Fitting an antibody Fv to a DUF6973 protein

This site posed a problem of mixed chemistry: its helices and loops placed hydrophobic side chains among lysines, arginines and glutamates, so a binder had to cover greasy surface while accommodating charges of both signs. The target was a DUF6973 domain-containing protein from Burkholderiales. All the complexes were modelled, and every binding outcome was a prediction drawn from them, not a measurement.

Target sequence: MNPWHLLAIKESANKALNEARSKFGAGSLHNGAGDALRHCYWSALLARDIGPDAALAFTMAHEEKPGLPKTEIEMDLFNNRVGIEIGRQSTRESDFIVASKCLNALTNKRLKVLK

Starting Fv, numbered sequentially along each chain: VH: EVQLVESGGGLVQPGGSLRLSCAASGFTLSKYEMHWVRQAPGKGLEWVASINLSIGLTSYADSVKGRFTISADTSKNTAYLQMNSLRAEDTAVYYCAREDSPFQLGFGDPAKPIGYWGQGTLVTVSS VL: DIQMTQSPSSLSASVGDRVTITCRASQSISNYLAWYQQKPGKAPKLLIYSASSLQSGVPSRFSGSRSGTDFTLTISSLQPEDFATYYCQQYSYYPETFGQGTKVEIK

The two are predicted to dock like this:
Amino acid sequence: MNPWHLLAIKESANKALNEARSKFGAGSLHNGAGDALRHCYWSALLARDIGPDAALAFTMAHEEKPGLPKTEIEMDLFNNRVGIEIGRQSTRESDFIVASKCLNALTNKRLKVLK
Amino acid sequence: EVQLVESGGGLVQPGGSLRLSCAASGFTLSKYEMHWVRQAPGKGLEWVASINLSIGLTSYADSVKGRFTISADTSKNTAYLQMNSLRAEDTAVYYCAREDSPFQLGFGDPAKPIGYWGQGTLVTVSS
Amino acid sequence: DIQMTQSPSSLSASVGDRVTITCRASQSISNYLAWYQQKPGKAPKLLIYSASSLQSGVPSRFSGSRSGTDFTLTISSLQPEDFATYYCQQYSYYPETFGQGTKVEIK
């Protein structure tokens, strides 16, 4: 793992969690709208900051956890790929703009939400 | 009309390889999860592998992990099962199958069962 | 991996009989259970999905139910075309898994 990629991964994960908590509260952070926003924003920041190919490889590996229902795996991988496309198109955009694009994707039903 | 046509089965020695093909028509393969399911002669159904191209996810039964690879070519609307290091217990009819409906966006997208099956292709692994 | 324990392995019945086949999952699979019918030399056919939803084109004599991790396929009045092997399948978790099958034979 590239050390600069590891830092970006940790930093983007924290930003995504904080944004989801600020918009939706704890109740939707498990398979709800907050979870969808978090996955979109996390993967968008990664794709912007370390490139879409590296972001895809990491998010694929990260979401393949034993014991998860397939609907959760499918939801998370799908939302990550929407985020990666947003990040690919946002190489010069601020965190705020990237977050706004992910929120728009959620509100326009371009993300998967189980709850 | 949804159709799935398997090909590539045959007789192979233990340790050998075969590549099965599943030609799909009547739908866009990349919008559906595709499966391989096998049935040994006189035995029950065993799920083998699946591929979901829209999210790039492949999954395998423990009995075939490391030996079998599921893949697809969207330009040919065809799924594949590469079978390596074949064993006698891999002898079966291999079915290509498709999930019943495509992804839904927004709320309430449940898991989907297999809804469509091919007629199968026989693989025999024997000395 | 989730084990699906299907019973009985076979049964004999007459036309008109009520037939019940059960599957038990080794852990919760929500409602994500399907029932398939297979006749000799043919591919399986989906009968029931989501534990109790009847697939389009399947006769209403077929029904499915769930109680916790126990699932039941019922044929209310067996017809000659219903002599086949029946399989349950969970599709909640990878790897997806089938029950061992139940062969329904004419008495």

Round 1 changed light-chain Y to L at both positions 93 and 94, which seemed to hurt predicted binding badly. In CDR-L3, Y93 had rested against target G67, L68 and P69, while Y94 had contacted target K70 and hydrogen-bonded to target E74. Leucine lacks both ring and hydroxyl, a possible explanation, but the variant gave no reliable pose and neither replacement could be singled out.

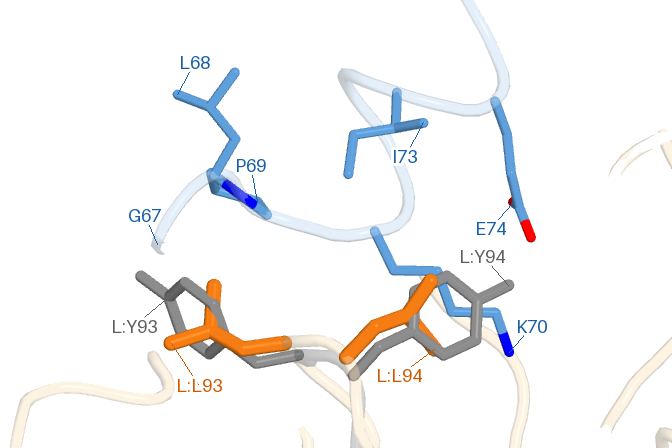
Light-chain Y to L at positions 93 and 94 near target G67 to K70, I73 and E74, with old side chains gray, new ones orange and target residues blue. Here and below, any dashes link polar atoms that lie close in one sampled model; the text goes by what most predictions agree on, which may be fewer bonds.

Round 2 tried light-chain Y to R at position 91. Honestly, the prediction looked like a big step backward. The tyrosine had only grazed target K70. A positive charge near that lysine may have been unwelcome, though the new pose was too uncertain to tell.

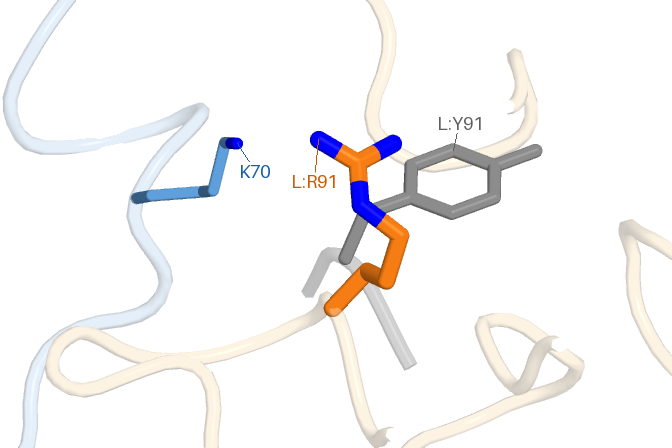
Light-chain Y to R at position 91, beside target K70.

In round 3, with heavy-chain S to R at position 54 in place, the modelled Fv plausibly bound about as well as before. This CDR-H2 serine had brushed target R81, whereas arginine formed a salt bridge with target E74. That glutamate also gained a hydrogen bond from heavy-chain N52 but lost its bond to light-chain Y94, and heavy-chain G106 lost its backbone bond to target L111. The gains and losses may have cancelled.

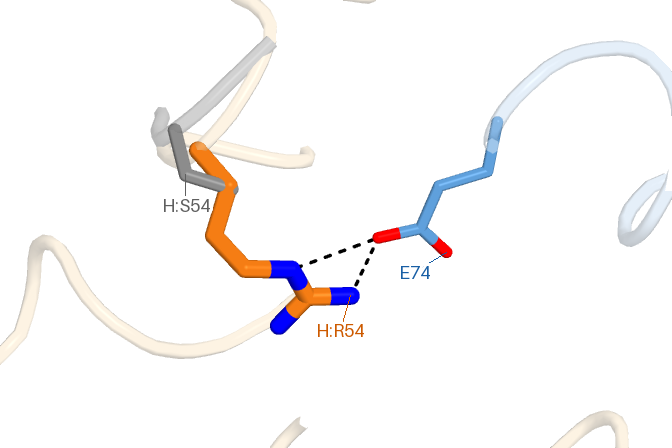
Heavy-chain S to R at position 54, beside target E74.

With round 4's heavy-chain S to E at position 54, the predicted grip was about the same. Glutamate only skimmed target F78 and R81, and heavy-chain F103 and L105 lost their packing. Neither charge appeared to offer an advantage here.

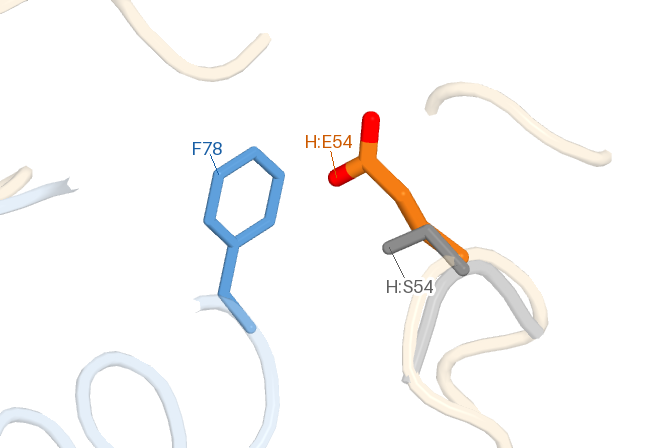
Heavy-chain S to E at position 54, beside target F78.

The round 5 variant, heavy-chain I to W at position 55 plus A to T at position 111, was predicted to lose affinity. Isoleucine had nestled against target E74, L77 and F78, with a backbone hydrogen bond to R81. Tryptophan touched target L77, F78 and R81 without that bond, while threonine hydrogen-bonded to target K70. The pose shifted, perhaps to accommodate the large ring, but either replacement could have been responsible.

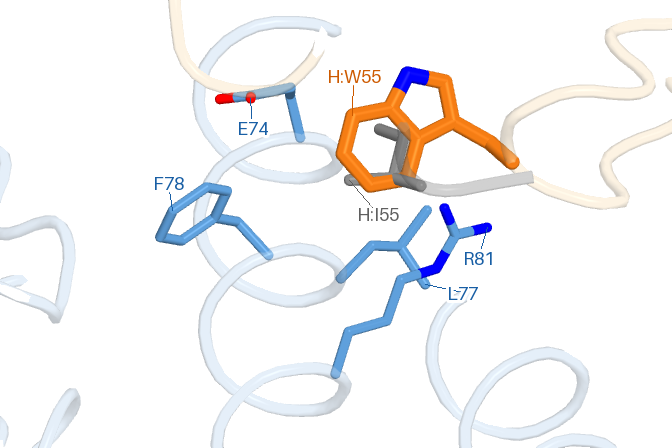
Heavy-chain I to W at position 55, among target E74, L77, F78 and R81.

Round 6's light-chain S to R at position 92 seemed to hurt computed binding. Arginine kept the serine's backbone bond to target K70 and added contact with target P69. However, light-chain Y32 came off target T71 and light-chain Y94 lost its bond to target E74, suggesting that the longer side chain disturbed its neighbours.

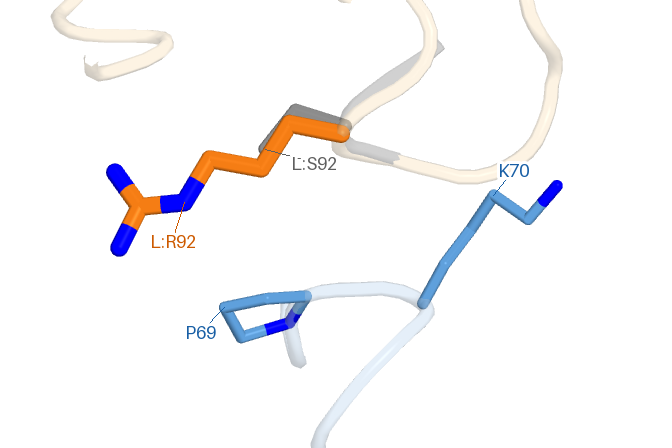
Light-chain S to R at position 92, beside target P69 and K70.

Round 7 tried light-chain E to G at position 96, and frankly the prediction looked like a wash. The salt bridge to target K70 vanished, and glycine made no lasting contact. Because the Fv adopted a different pose, this did not prove the bridge dispensable in the original one. The starting design remained the current lead.

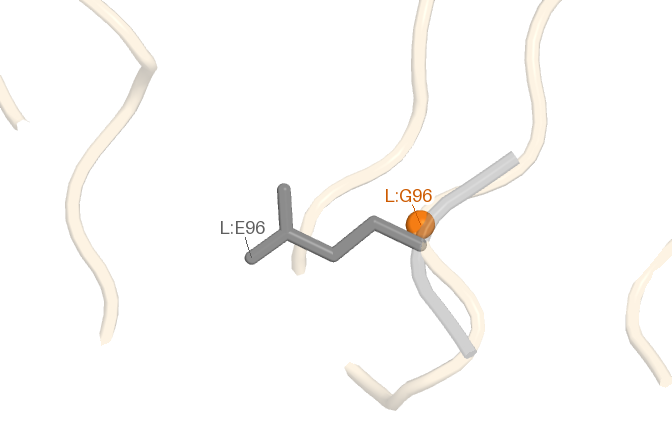
Light-chain E to G at position 96, with the old binder laid onto the new pose.

Round 8 combined heavy-chain G to W at position 108 with P to G at position 110. With both in place, the modelled Fv plausibly bound better and became the current lead. In CDR-H3, G108 had offered only backbone hydrogen bonding to target V113. Tryptophan extended that pairing to target K115 and lay against target T71, E74, M75 and L114. Position 110 stayed peripheral. The added packing may have outweighed losing the heavy-chain D109 salt bridge to target K112 and the light-chain Y94 bond to target E74, but removing proline could also have helped the loop settle.

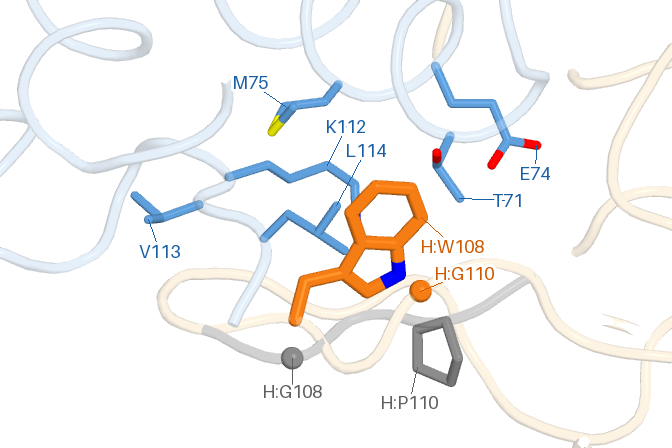
Heavy-chain G to W at position 108 and P to G at position 110, with target T71, E74, M75 and K112 to L114.

With round 9's heavy-chain G to M at position 56, the expected grip roughly matched the current lead's. Glycine had scarcely reached target M60 and R81. Methionine leaned on that arginine, apparently to little benefit.

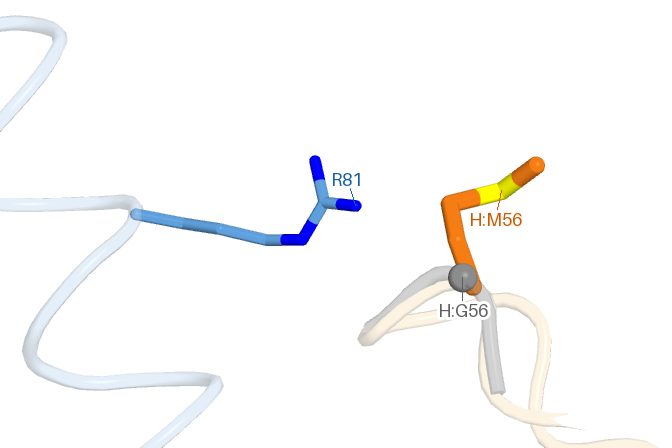
Heavy-chain G to M at position 56, beside target R81.

The round 10 variant, heavy-chain F to I at position 107 plus light-chain Y to N at position 94, was predicted to keep about the same affinity and was not retained. Isoleucine still met target V113 and K115, and asparagine still met target K70, so neither contact appeared to require a ring.

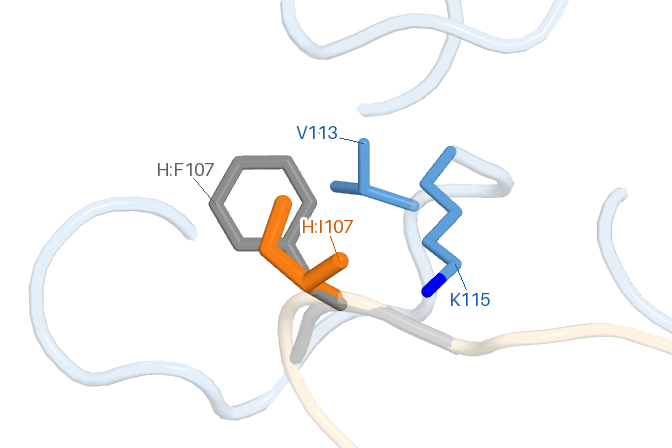
Heavy-chain F to I at position 107, beside target V113 and K115.

Round 11's heavy-chain L to V at position 105 seemed to help predicted binding and was carried forward. Valine preserved leucine's contact with target F78 and added target R110, while heavy-chain W108 gained packing against target V113. The shorter side chain may have let the loop seat more closely.

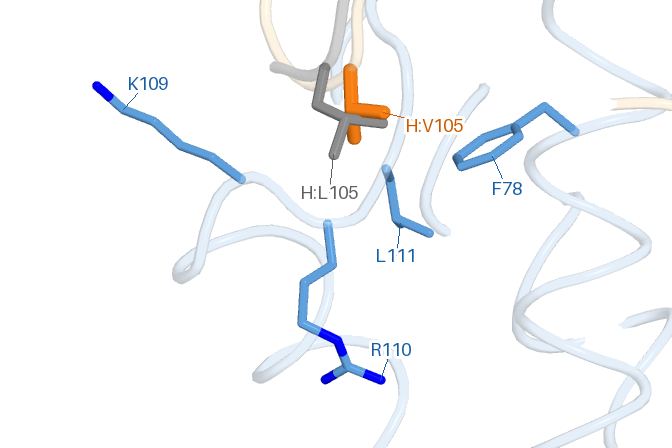
Heavy-chain L to V at position 105, near target F78 and K109 to L111.

Round 12 tried heavy-chain F to V at position 107. This honestly looked like an improvement in the prediction, and it joined the current lead. Valine touched target V113 and K115 just as phenylalanine and isoleucine had, so the contacts did not explain the gain.

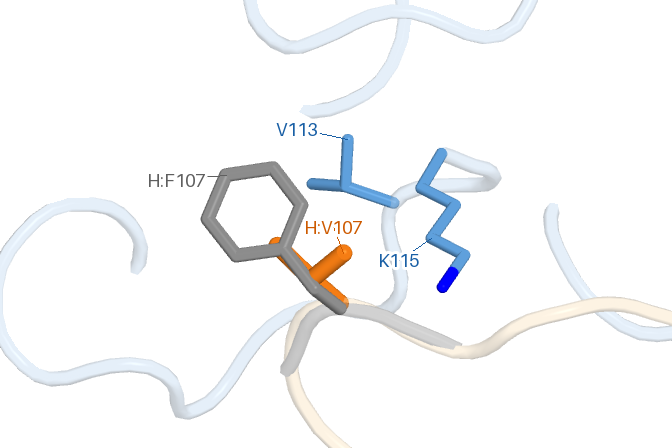
Heavy-chain F to V at position 107, beside target V113 and K115.

In round 13, with heavy-chain F to W at position 103 in place, the modelled Fv plausibly bound worse. Tryptophan retained the contacts with target F78 and K112 and also reached target E74. Crowding that charged group may have cost more than the contact returned.

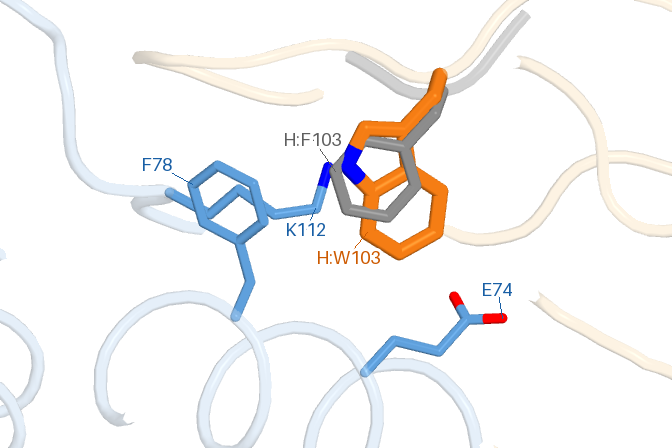
Heavy-chain F to W at position 103, near target E74, F78 and K112.

With round 14's heavy-chain V to L at position 105 and light-chain S to Y at position 92, the predicted grip weakened. Leucine gave up target R110, and heavy-chain W108 traded packing against target V113 and L114 for E74. Tyrosine kept the backbone bond to target K70 and touched target P69. Undoing round 11 might have been enough to explain the decline, so tyrosine's share remained unknown.

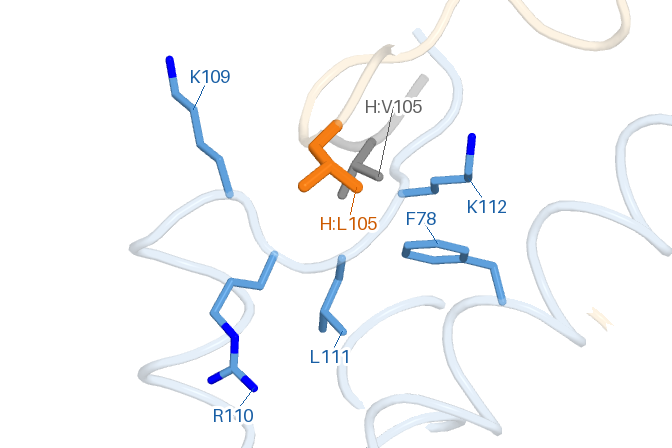
Heavy-chain V to L at position 105, near target F78 and K109 to K112.

The best design was the round 12 lead, carrying heavy-chain V105, V107, W108 and G110 with the original light chain. It was predicted to bind far better than the start, through a confidently modelled interface.

Final sequence: VH: EVQLVESGGGLVQPGGSLRLSCAASGFTLSKYEMHWVRQAPGKGLEWVASINLSIGLTSYADSVKGRFTISADTSKNTAYLQMNSLRAEDTAVYYCAREDSPFQVGVWDGAKPIGYWGQGTLVTVSS VL: DIQMTQSPSSLSASVGDRVTITCRASQSISNYLAWYQQKPGKAPKLLIYSASSLQSGVPSRFSGSRSGTDFTLTISSLQPEDFATYYCQQYSYYPETFGQGTKVEIK

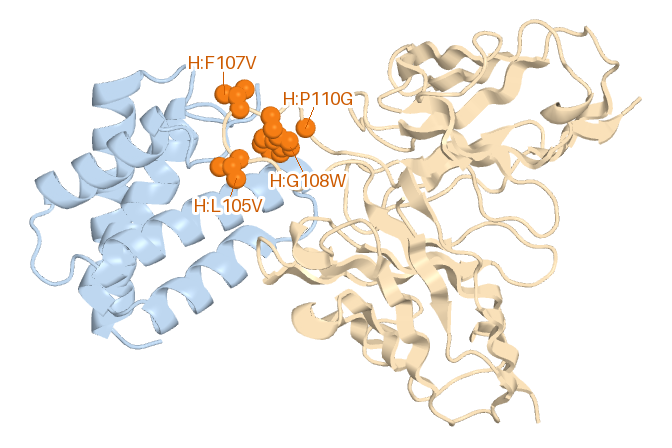
The final complex, with the target pale blue, the binder pale orange and side chains that differ from the start as orange spheres.

Overall, the predictions favored a heavy-chain CDR-H3 whose backbone paired with target L111, V113 and K115 through positions 106 and 108. They preferred compact valines at 105 and 107, phenylalanine over tryptophan at 103, and a broad tryptophan at 108 together with glycine at 110. Aliphatic heavy-chain I55 and L57 covered the helical surface around target L77. Target K70 was held by acidic heavy-chain E33 and light-chain E96 and by the backbone of the small light-chain S92, with light-chain Y93 and Y94 lying along target G67 to K70.

The predictions argued most strongly against swapping both those tyrosines for leucine or putting arginine at light-chain 91. Designs with more bulk at light-chain 92, or at heavy-chain 55 and 111 together, also fared worse, and added charge at heavy-chain 54 brought no clear gain. An extra contact alone was a poor guide to what this target favored.